The target is a DinB family protein from Aureivirga.

Target sequence: MHKSHILSTQEYAPFYESYFQLNQENNIIQAMLNSEKELISMLLSISEEDFNYAYEQGKWTIKELMQHIIDNERVFGYRAMRFSRNDFTELPDYNEKETIPYSNANNRTKKEIIDEFIAVRKSSIALFSSFSKEMLLKKGIASKNYISVRALGYLISGHQRHHQNILKERYLELL

Starting minibinder sequence: MTEEEENKEFSGDPKFDFKNEELFLFSFPGRVSILEDIAKEGTLEQAKDFLADFIEFIEEFLKAQ

Predicted structure:
């Protein structure tokens, strides 16, 4: 397991800061393992019927929120893979607000969605476990913003935890 | 809900505000650092492509002022 020290503010654009503050681990892989366990525990407590719940008209269902978490993890992993290999190509933004309606998430079962989350997280763990210390310090440009490979690793867990808090505070509180 | 809170609810990528002078200046060292990495470990073609993107980024900022 790679031990990653405190991120430098020079490794990421400032708007990512709130995501990183949601991680307490000083290791990328441990943050991925712990956050996965936290979210699965929460999801198992939610009935199949309640997975279709949205706390307000026009907001995502729990299924769509989960698909957003999964899709962004894939995007963060893809960026990390390219930047770690000295691919300096500037990568585009990802607009999930425009893409989630086309995901078919609401027609899937709770089990299918949880299985995909687990599979994607396993892939992320394998990818980040393969990086040397030098590769973790590589940087690139995505969505007009710079970010390091190791910051992308912490973003996977931090972004999940942000939405995990929304799930707890806005969905589960109202059920 | 603030614009920042709304952006985070629907996006993992914050939208870059080209009108924000502080954000532009803050992002500049990272882009220079990447250009240095290309000089050490990359190719001339990678440098040309990165520089073209960097020029476009600067032009977008100047146009927004």
């Amino acid at each position: 397991m790679h031990k990653s020290h405190i991120l430098s503010t020079q490794e990421y654009a400032p708007f990512y800061e709130s995501y990183f503050q949601l991680n307490q681990e000083n290791n990328i892989i441990q943050a991925m393992l712990n956050s996965e366990k936290e979210l699965i525990s929460m999801l198992l407590s939610i009935s199949e019927e309640d997975f279709n719940y949205a706390y307000e008209q026009g907001k995502w269902t729990i299924k769509e929120l989960m698909q957003h978490i999964i899709d962004n993890e894939r995007v963060f992993g893809y960026r990390a893979m390219r930047f770690s290999r000295n691919d300096f190509t500037e990568l585009p933004d990802y607009n999930e607000k425009e893409t989630i309606p086309y995901s078919n998430a609401n027609n899937r079962t709770k089990k299918e969605i949880i299985d995909e989350f687990i599979a994607v997280r396993k892939s992320s763990i394998a990818l980040f476990s393969s990086f040397s210390k030098e590769m973790l310090l590589k940087k690139g440009i995505a969505s007009k913003n710079y970010i390091s490979v190791r910051a992308l690793g912490y973003l996977i867990s931090g972004h999940q935890r942000h939405h995990q808090n929304i799930l707890k505070e806005r969905y589960l509180e109202l059920l | 809900m603030t614009e920042e809170e709304e952006n985070k609810e629907f996006s993992g990528d914050p939208k870059f505000d080209f009108k924000n002078e502080e954000l532009f200046l803050f992002s500049f060292p990272g882009r220079v650092s990447i250009l240095e990495d290309i000089a050490k470990e990359g190719t001339l073609e990678q440098a040309k492509d990165f520089l073209a993107d960097f020029i476009e980024f600067i032009e977008e900022f100047l146009k927004a002022q």

All structures and binding effects described here were computed, and none was measured.

The first variant, with tryptophan in place of the binder's Glu6, was predicted to bind about as well as the parent sequence. The glutamate, in the first helix, had no steady partner, whereas the indole packed against target Trp60 and Lys97. Nearby hydrogen bonds were both gained and lost, which may have offset the added packing.

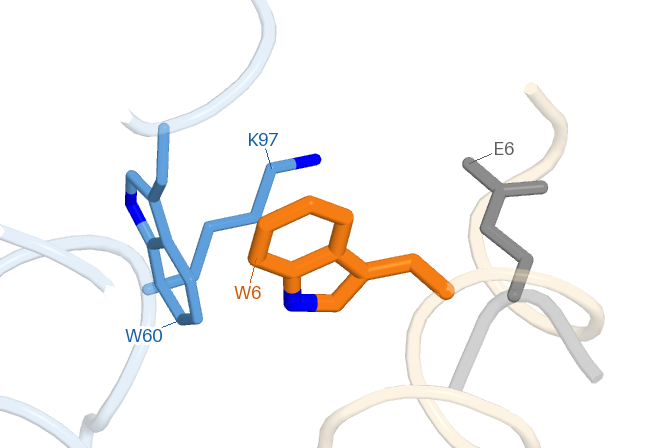
Tryptophan in place of binder Glu6 near target Trp60 and Lys97, with the old side chain in gray, the new one in orange and target residues in blue. These views use one predicted model apiece and draw its polar contacts as dashes; the text counts only contacts that most of the models share.

Glycine in place of Glu41, in the binder's second helix, left the expected affinity essentially unchanged. The mutation removed a hydrogen bond to target Asn86 and a salt bridge to Lys138, but also a close approach to the negatively charged Glu134. Attraction and repulsion may have roughly cancelled at this site.

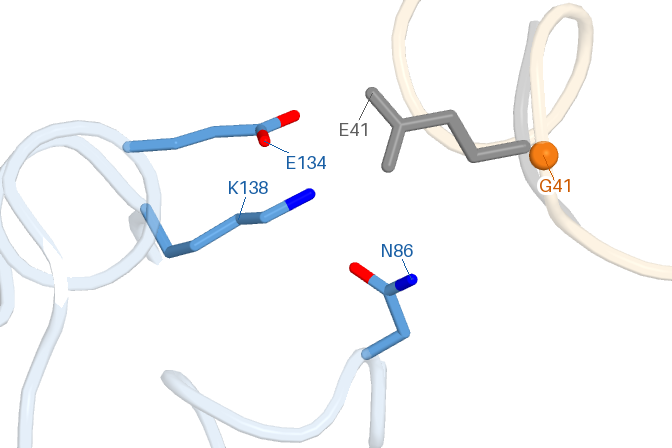
Glycine in place of binder Glu41, with target Asn86, Glu134 and Lys138.

Lysine in place of Phe50, in the third helix, was strongly disfavored by the calculation. The phenyl ring had packed on target Ile141. The lysine instead lay against target Phe88 and hydrogen-bonded to its backbone, while binder Asp53 lost its packing on target Glu90. A flexible, charged side chain was probably a poor substitute for hydrophobic contact.

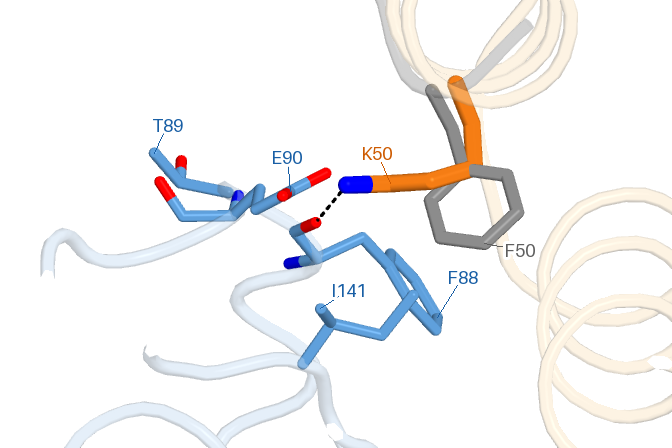
Lysine in place of binder Phe50, with target Phe88, Thr89, Glu90 and Ile141.

Threonine in place of Phe50 was expected to reduce affinity, though less severely. This short side chain lost the contact with target Ile141 and only grazed Phe88. Because an uncharged replacement also fared poorly, the loss of hydrophobic packing likely contributed in both cases.

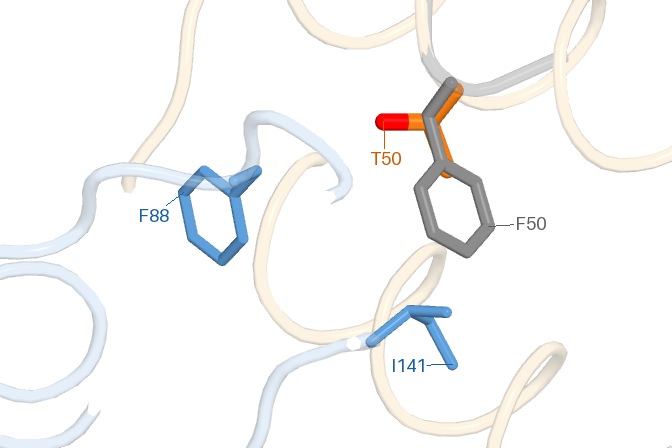
Threonine in place of binder Phe50, with target Phe88 and Ile141.

With tryptophan in place of Phe10, in the first helix, the predicted stability of the complex hardly moved. Phenylalanine had rested on target Trp60 and Lys97. Tryptophan kept Trp60, reached Tyr55, Leu65, His163 and Ile166, and hydrogen-bonded through its backbone to His68 and His163. Binder Lys8 and Glu9 gave up some of their earlier hydrogen bonds, so the helix seemed to trade one arrangement for a comparable one.

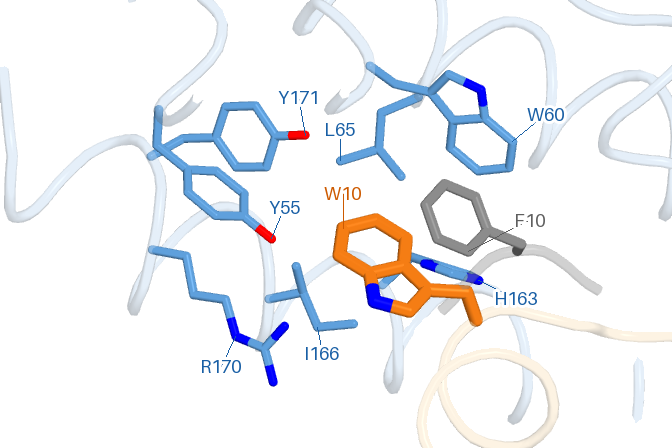
Tryptophan in place of binder Phe10, with target residues including Tyr55, Trp60, Leu65, His163 and Ile166.

Alanine in place of Phe26, in the second helix, was treated as neutral by the calculation. Packing on target Ala13 and Pro14 disappeared, as did salt bridges elsewhere to target Lys59 and Glu90. In exchange, the alanine backbone hydrogen-bonded to target Tyr146, and binder Phe57 settled against target Lys144. The ring at position 26 appeared dispensable.

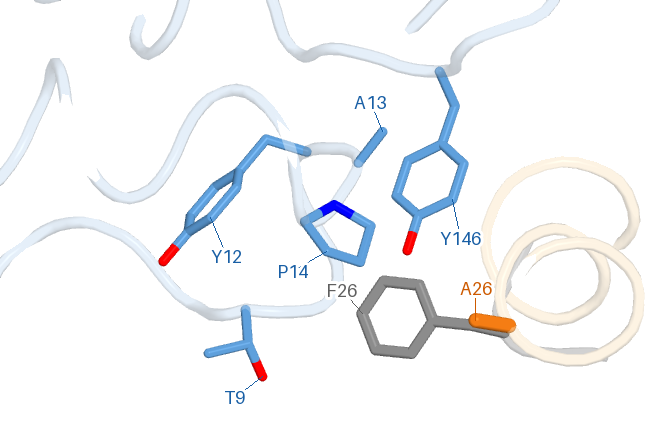
Alanine in place of binder Phe26, with target Thr9, Tyr12, Ala13, Pro14 and Tyr146.

A variant carrying tryptophan in place of Ile34, also in the second helix, was a poorer predicted binder. Isoleucine had fitted against target Lys139, Gly140, Ile141 and Tyr146. The larger indole left Tyr146, extended toward Phe88, Thr89 and Glu90, and hydrogen-bonded to the Lys139 backbone. Binder Phe50 meanwhile lost target Ile141, suggesting that the extra bulk disturbed the same packing that the Phe50 mutations had removed.

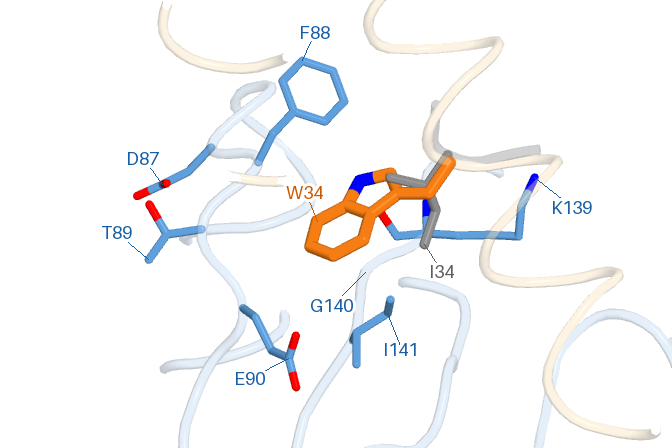
Tryptophan in place of binder Ile34, with target Asp87 to Glu90 and Lys139 to Ile141.

Lysine in place of Pro29, in the second helix, was predicted to stabilize the complex, and this variant became the parent sequence. Neither residue made steady contact with the target. The first helix gained a salt bridge from binder Glu6 to target Lys59 and rearranged its hydrogen bonds, but similar shifts had accompanied neutral mutations, so the contacts did not explain the gain. Proline lacks the amide hydrogen used in helical hydrogen bonding, and its removal may have steadied the second helix.

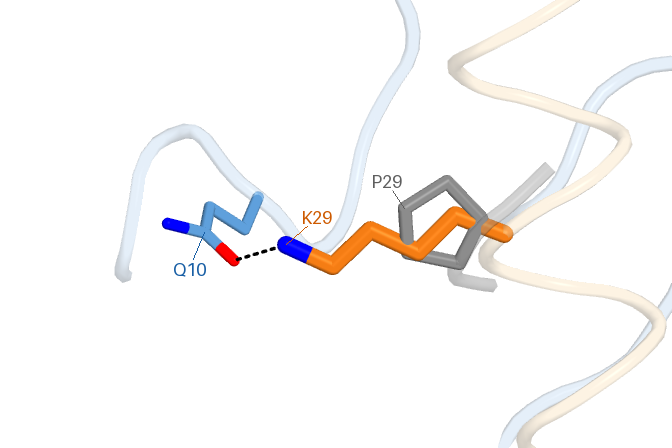
Lysine in place of binder Pro29, with target Gln10.

Tryptophan in place of the binder's Pro14, in the loop after the first helix, was predicted to bind more weakly than the new parent sequence. Proline had packed on target Phe15 and Tyr16 and made a backbone hydrogen bond to Ser143. Tryptophan retained only Phe15, and the first helix lost polar contacts with target Lys59, His162 and His163. The compact, rigid proline probably held the loop in a shape suited to this surface.

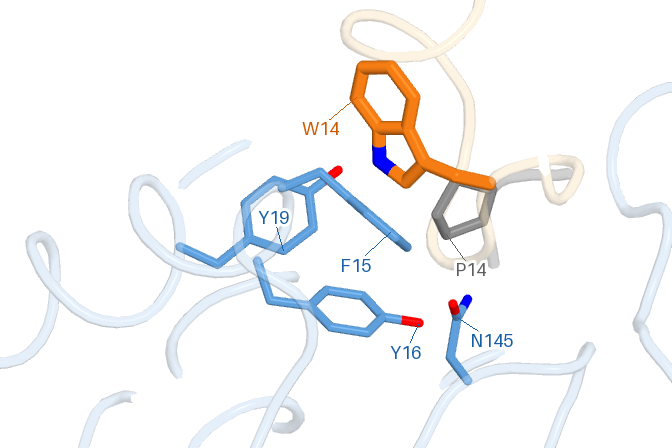
Tryptophan in place of binder Pro14, with target Phe15, Tyr16, Tyr19 and Asn145.

Arginine in place of Phe26 made no clear difference to predicted binding. In this parent sequence, the ring lay on target Gln10, Tyr12, Ala13 and Tyr146. Arginine instead packed on target Pro14 and hydrogen-bonded to the Thr9 backbone. Together with the alanine result, this suggested a position tolerant of changes in both size and charge.

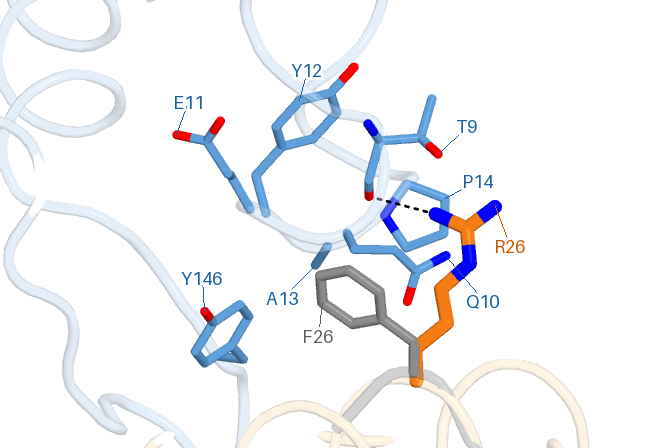
Arginine in place of binder Phe26, with target Thr9 to Pro14 and Tyr146.

Methionine in place of Phe57, in the third helix, was predicted to destabilize the complex. The ring had packed on target Lys144, whereas methionine found no lasting partner, and the first helix again exchanged hydrogen bonds. A flat aromatic face may have supported the lysine's long aliphatic stem better than a flexible chain could.

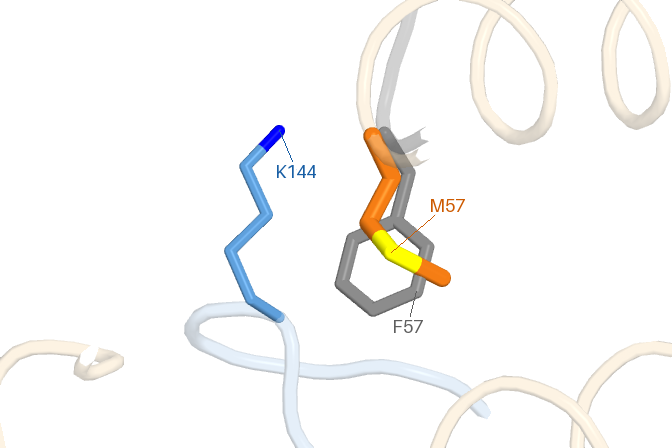
Methionine in place of binder Phe57, with target Lys144.

Aspartate in place of Glu9, in the first helix, was neither favored nor disfavored by the calculation. The shorter acid kept the salt bridge to target Arg170, now also packing against it, and preserved the backbone hydrogen bond to His162. Either carboxylate apparently served this site.

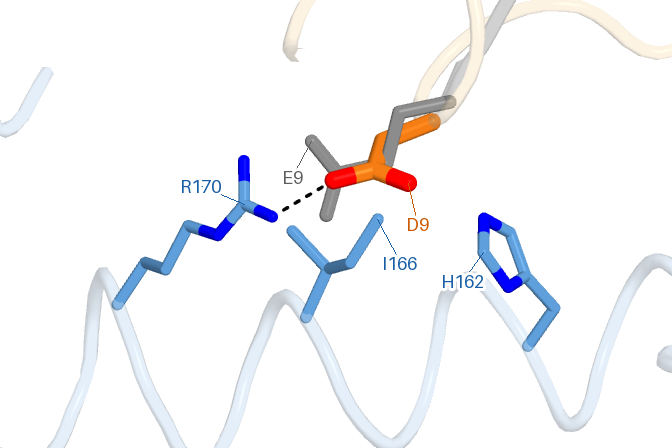
Aspartate in place of binder Glu9, with target His162, Ile166 and Arg170.

Aspartate in place of Glu6 gave a predicted binder on a par with the parent sequence. Shortening the side chain reduced the salt bridge with target Lys59 to a glancing contact, while binder Lys8 regained hydrogen bonds to target Ser18 and His162. The bridge probably contributed little, consistent with the earlier tolerance of tryptophan here.

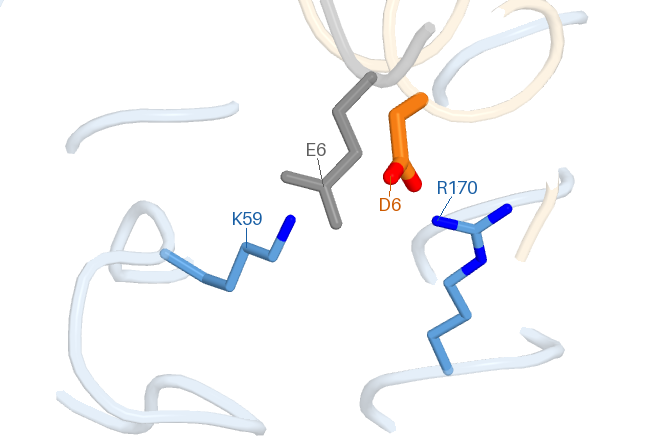
Aspartate in place of binder Glu6, with target Lys59 and Arg170.

Proline in place of Phe10 was expected to leave affinity much as it was. In this parent sequence, phenylalanine packed on target Trp60, Leu65, His163 and Ile166, with backbone hydrogen bonds to His68 and His163. Proline gave these up and lay against Tyr19 and His162. The contacts did not account for so little effect, although the repeated rearrangements of the first helix suggested that no single placement was essential.

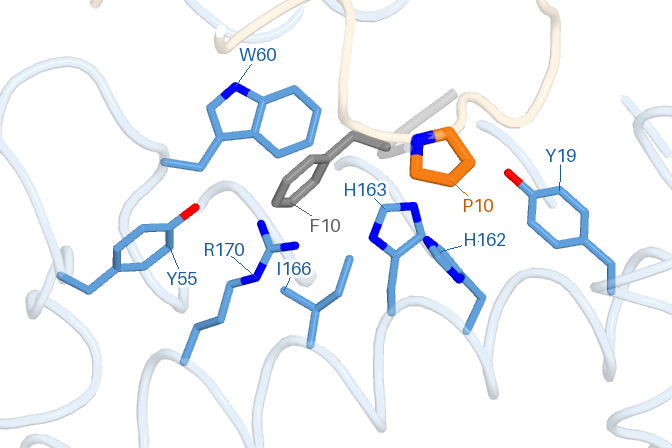
Proline in place of binder Phe10, with target residues including Tyr19, Trp60, His162, His163 and Ile166.

Tryptophan in place of Ser33, in the second helix, was expected to reduce affinity sharply. The serine had hydrogen-bonded to target Lys139. The variant could not be placed reliably on the target, so its contacts were unknown. One possibility was that the indole was too large for a site suited to a small polar group.

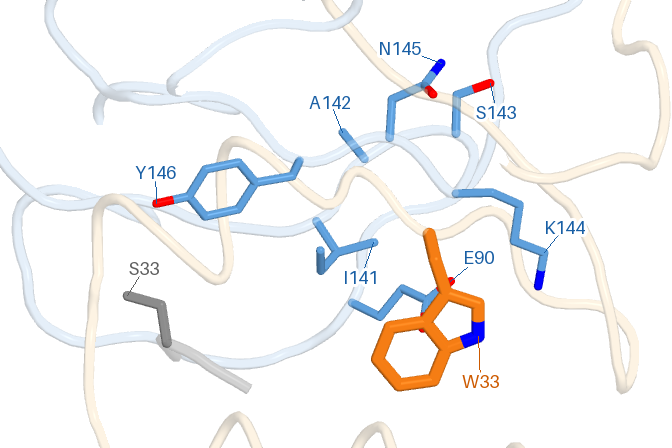
Tryptophan in place of binder Ser33, overlaid on the parent sequence's pose, with target Glu90 and Ile141 to Tyr146.

Glutamate in place of Lys29 had no appreciable effect on the predicted stability of the complex. Like lysine, it formed no persistent contact with the target. This indifference to charge reversal supported the inference that the earlier gain came from removing proline rather than from adding a positive charge.

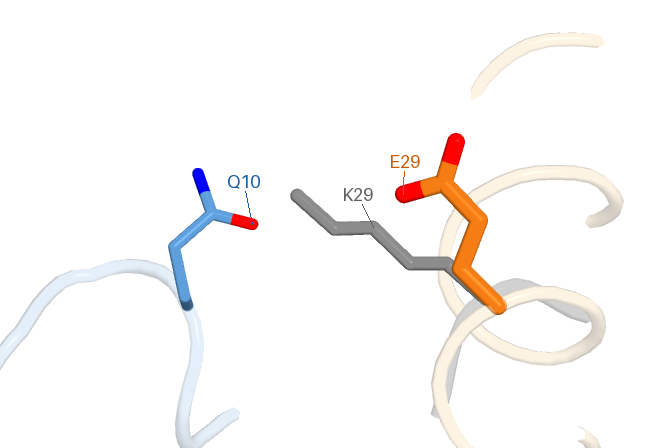
Glutamate in place of binder Lys29, with target Gln10.

Asparagine in place of Ser27, in the second helix, was predicted to bind more tightly and was carried forward. Serine had hydrogen-bonded to the backbone of target Lys144. Asparagine instead packed on and hydrogen-bonded to Asn145, and also bonded to the Tyr146 backbone. Its longer side chain, which can both donate and accept hydrogen bonds, probably matched this target strand better, although contacts in the first helix shifted as well.

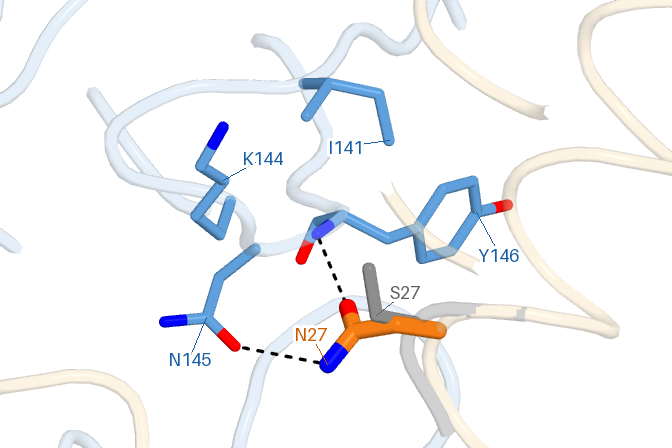
Asparagine in place of binder Ser27, with target Ile141, Lys144, Asn145 and Tyr146.

The best design thus combined lysine in place of Pro29 with asparagine in place of Ser27. It was a far better predicted binder than the starting design, and its interface was modelled with confidence.

Final sequence: MTEEEENKEFSGDPKFDFKNEELFLFNFKGRVSILEDIAKEGTLEQAKDFLADFIEFIEEFLKAQ

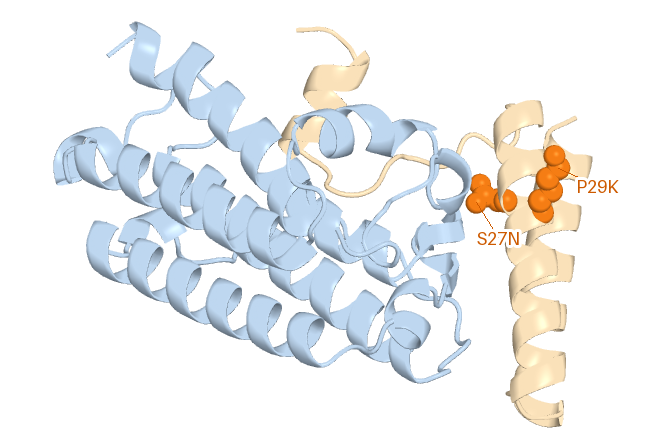
The final complex, with the target in pale blue, the binder in pale orange and the side chains that differ from the start as orange spheres.

Overall, the predictions favored a binder whose second and third helices fitted closely against target Phe88 and the stretch from Lys139 to Tyr146. On the binder, they favored a medium-sized aliphatic residue at position 34, phenylalanine at 50 and 57, a small polar residue at 33, an amide at 27 and a helix-compatible residue of either charge at 29. In the loop, binder Pro14 was preferred against target Phe15 and Tyr16. The neighboring binder Asp13 formed a salt bridge with target Arg79, but its importance was not tested. Binder positions 6, 9, 10, 26 and 41 tolerated the mutations tried without any predicted gain. The calculation disfavored tryptophan at 14, 33 and 34, polar or charged replacements at 50, methionine at 57 and proline at 29.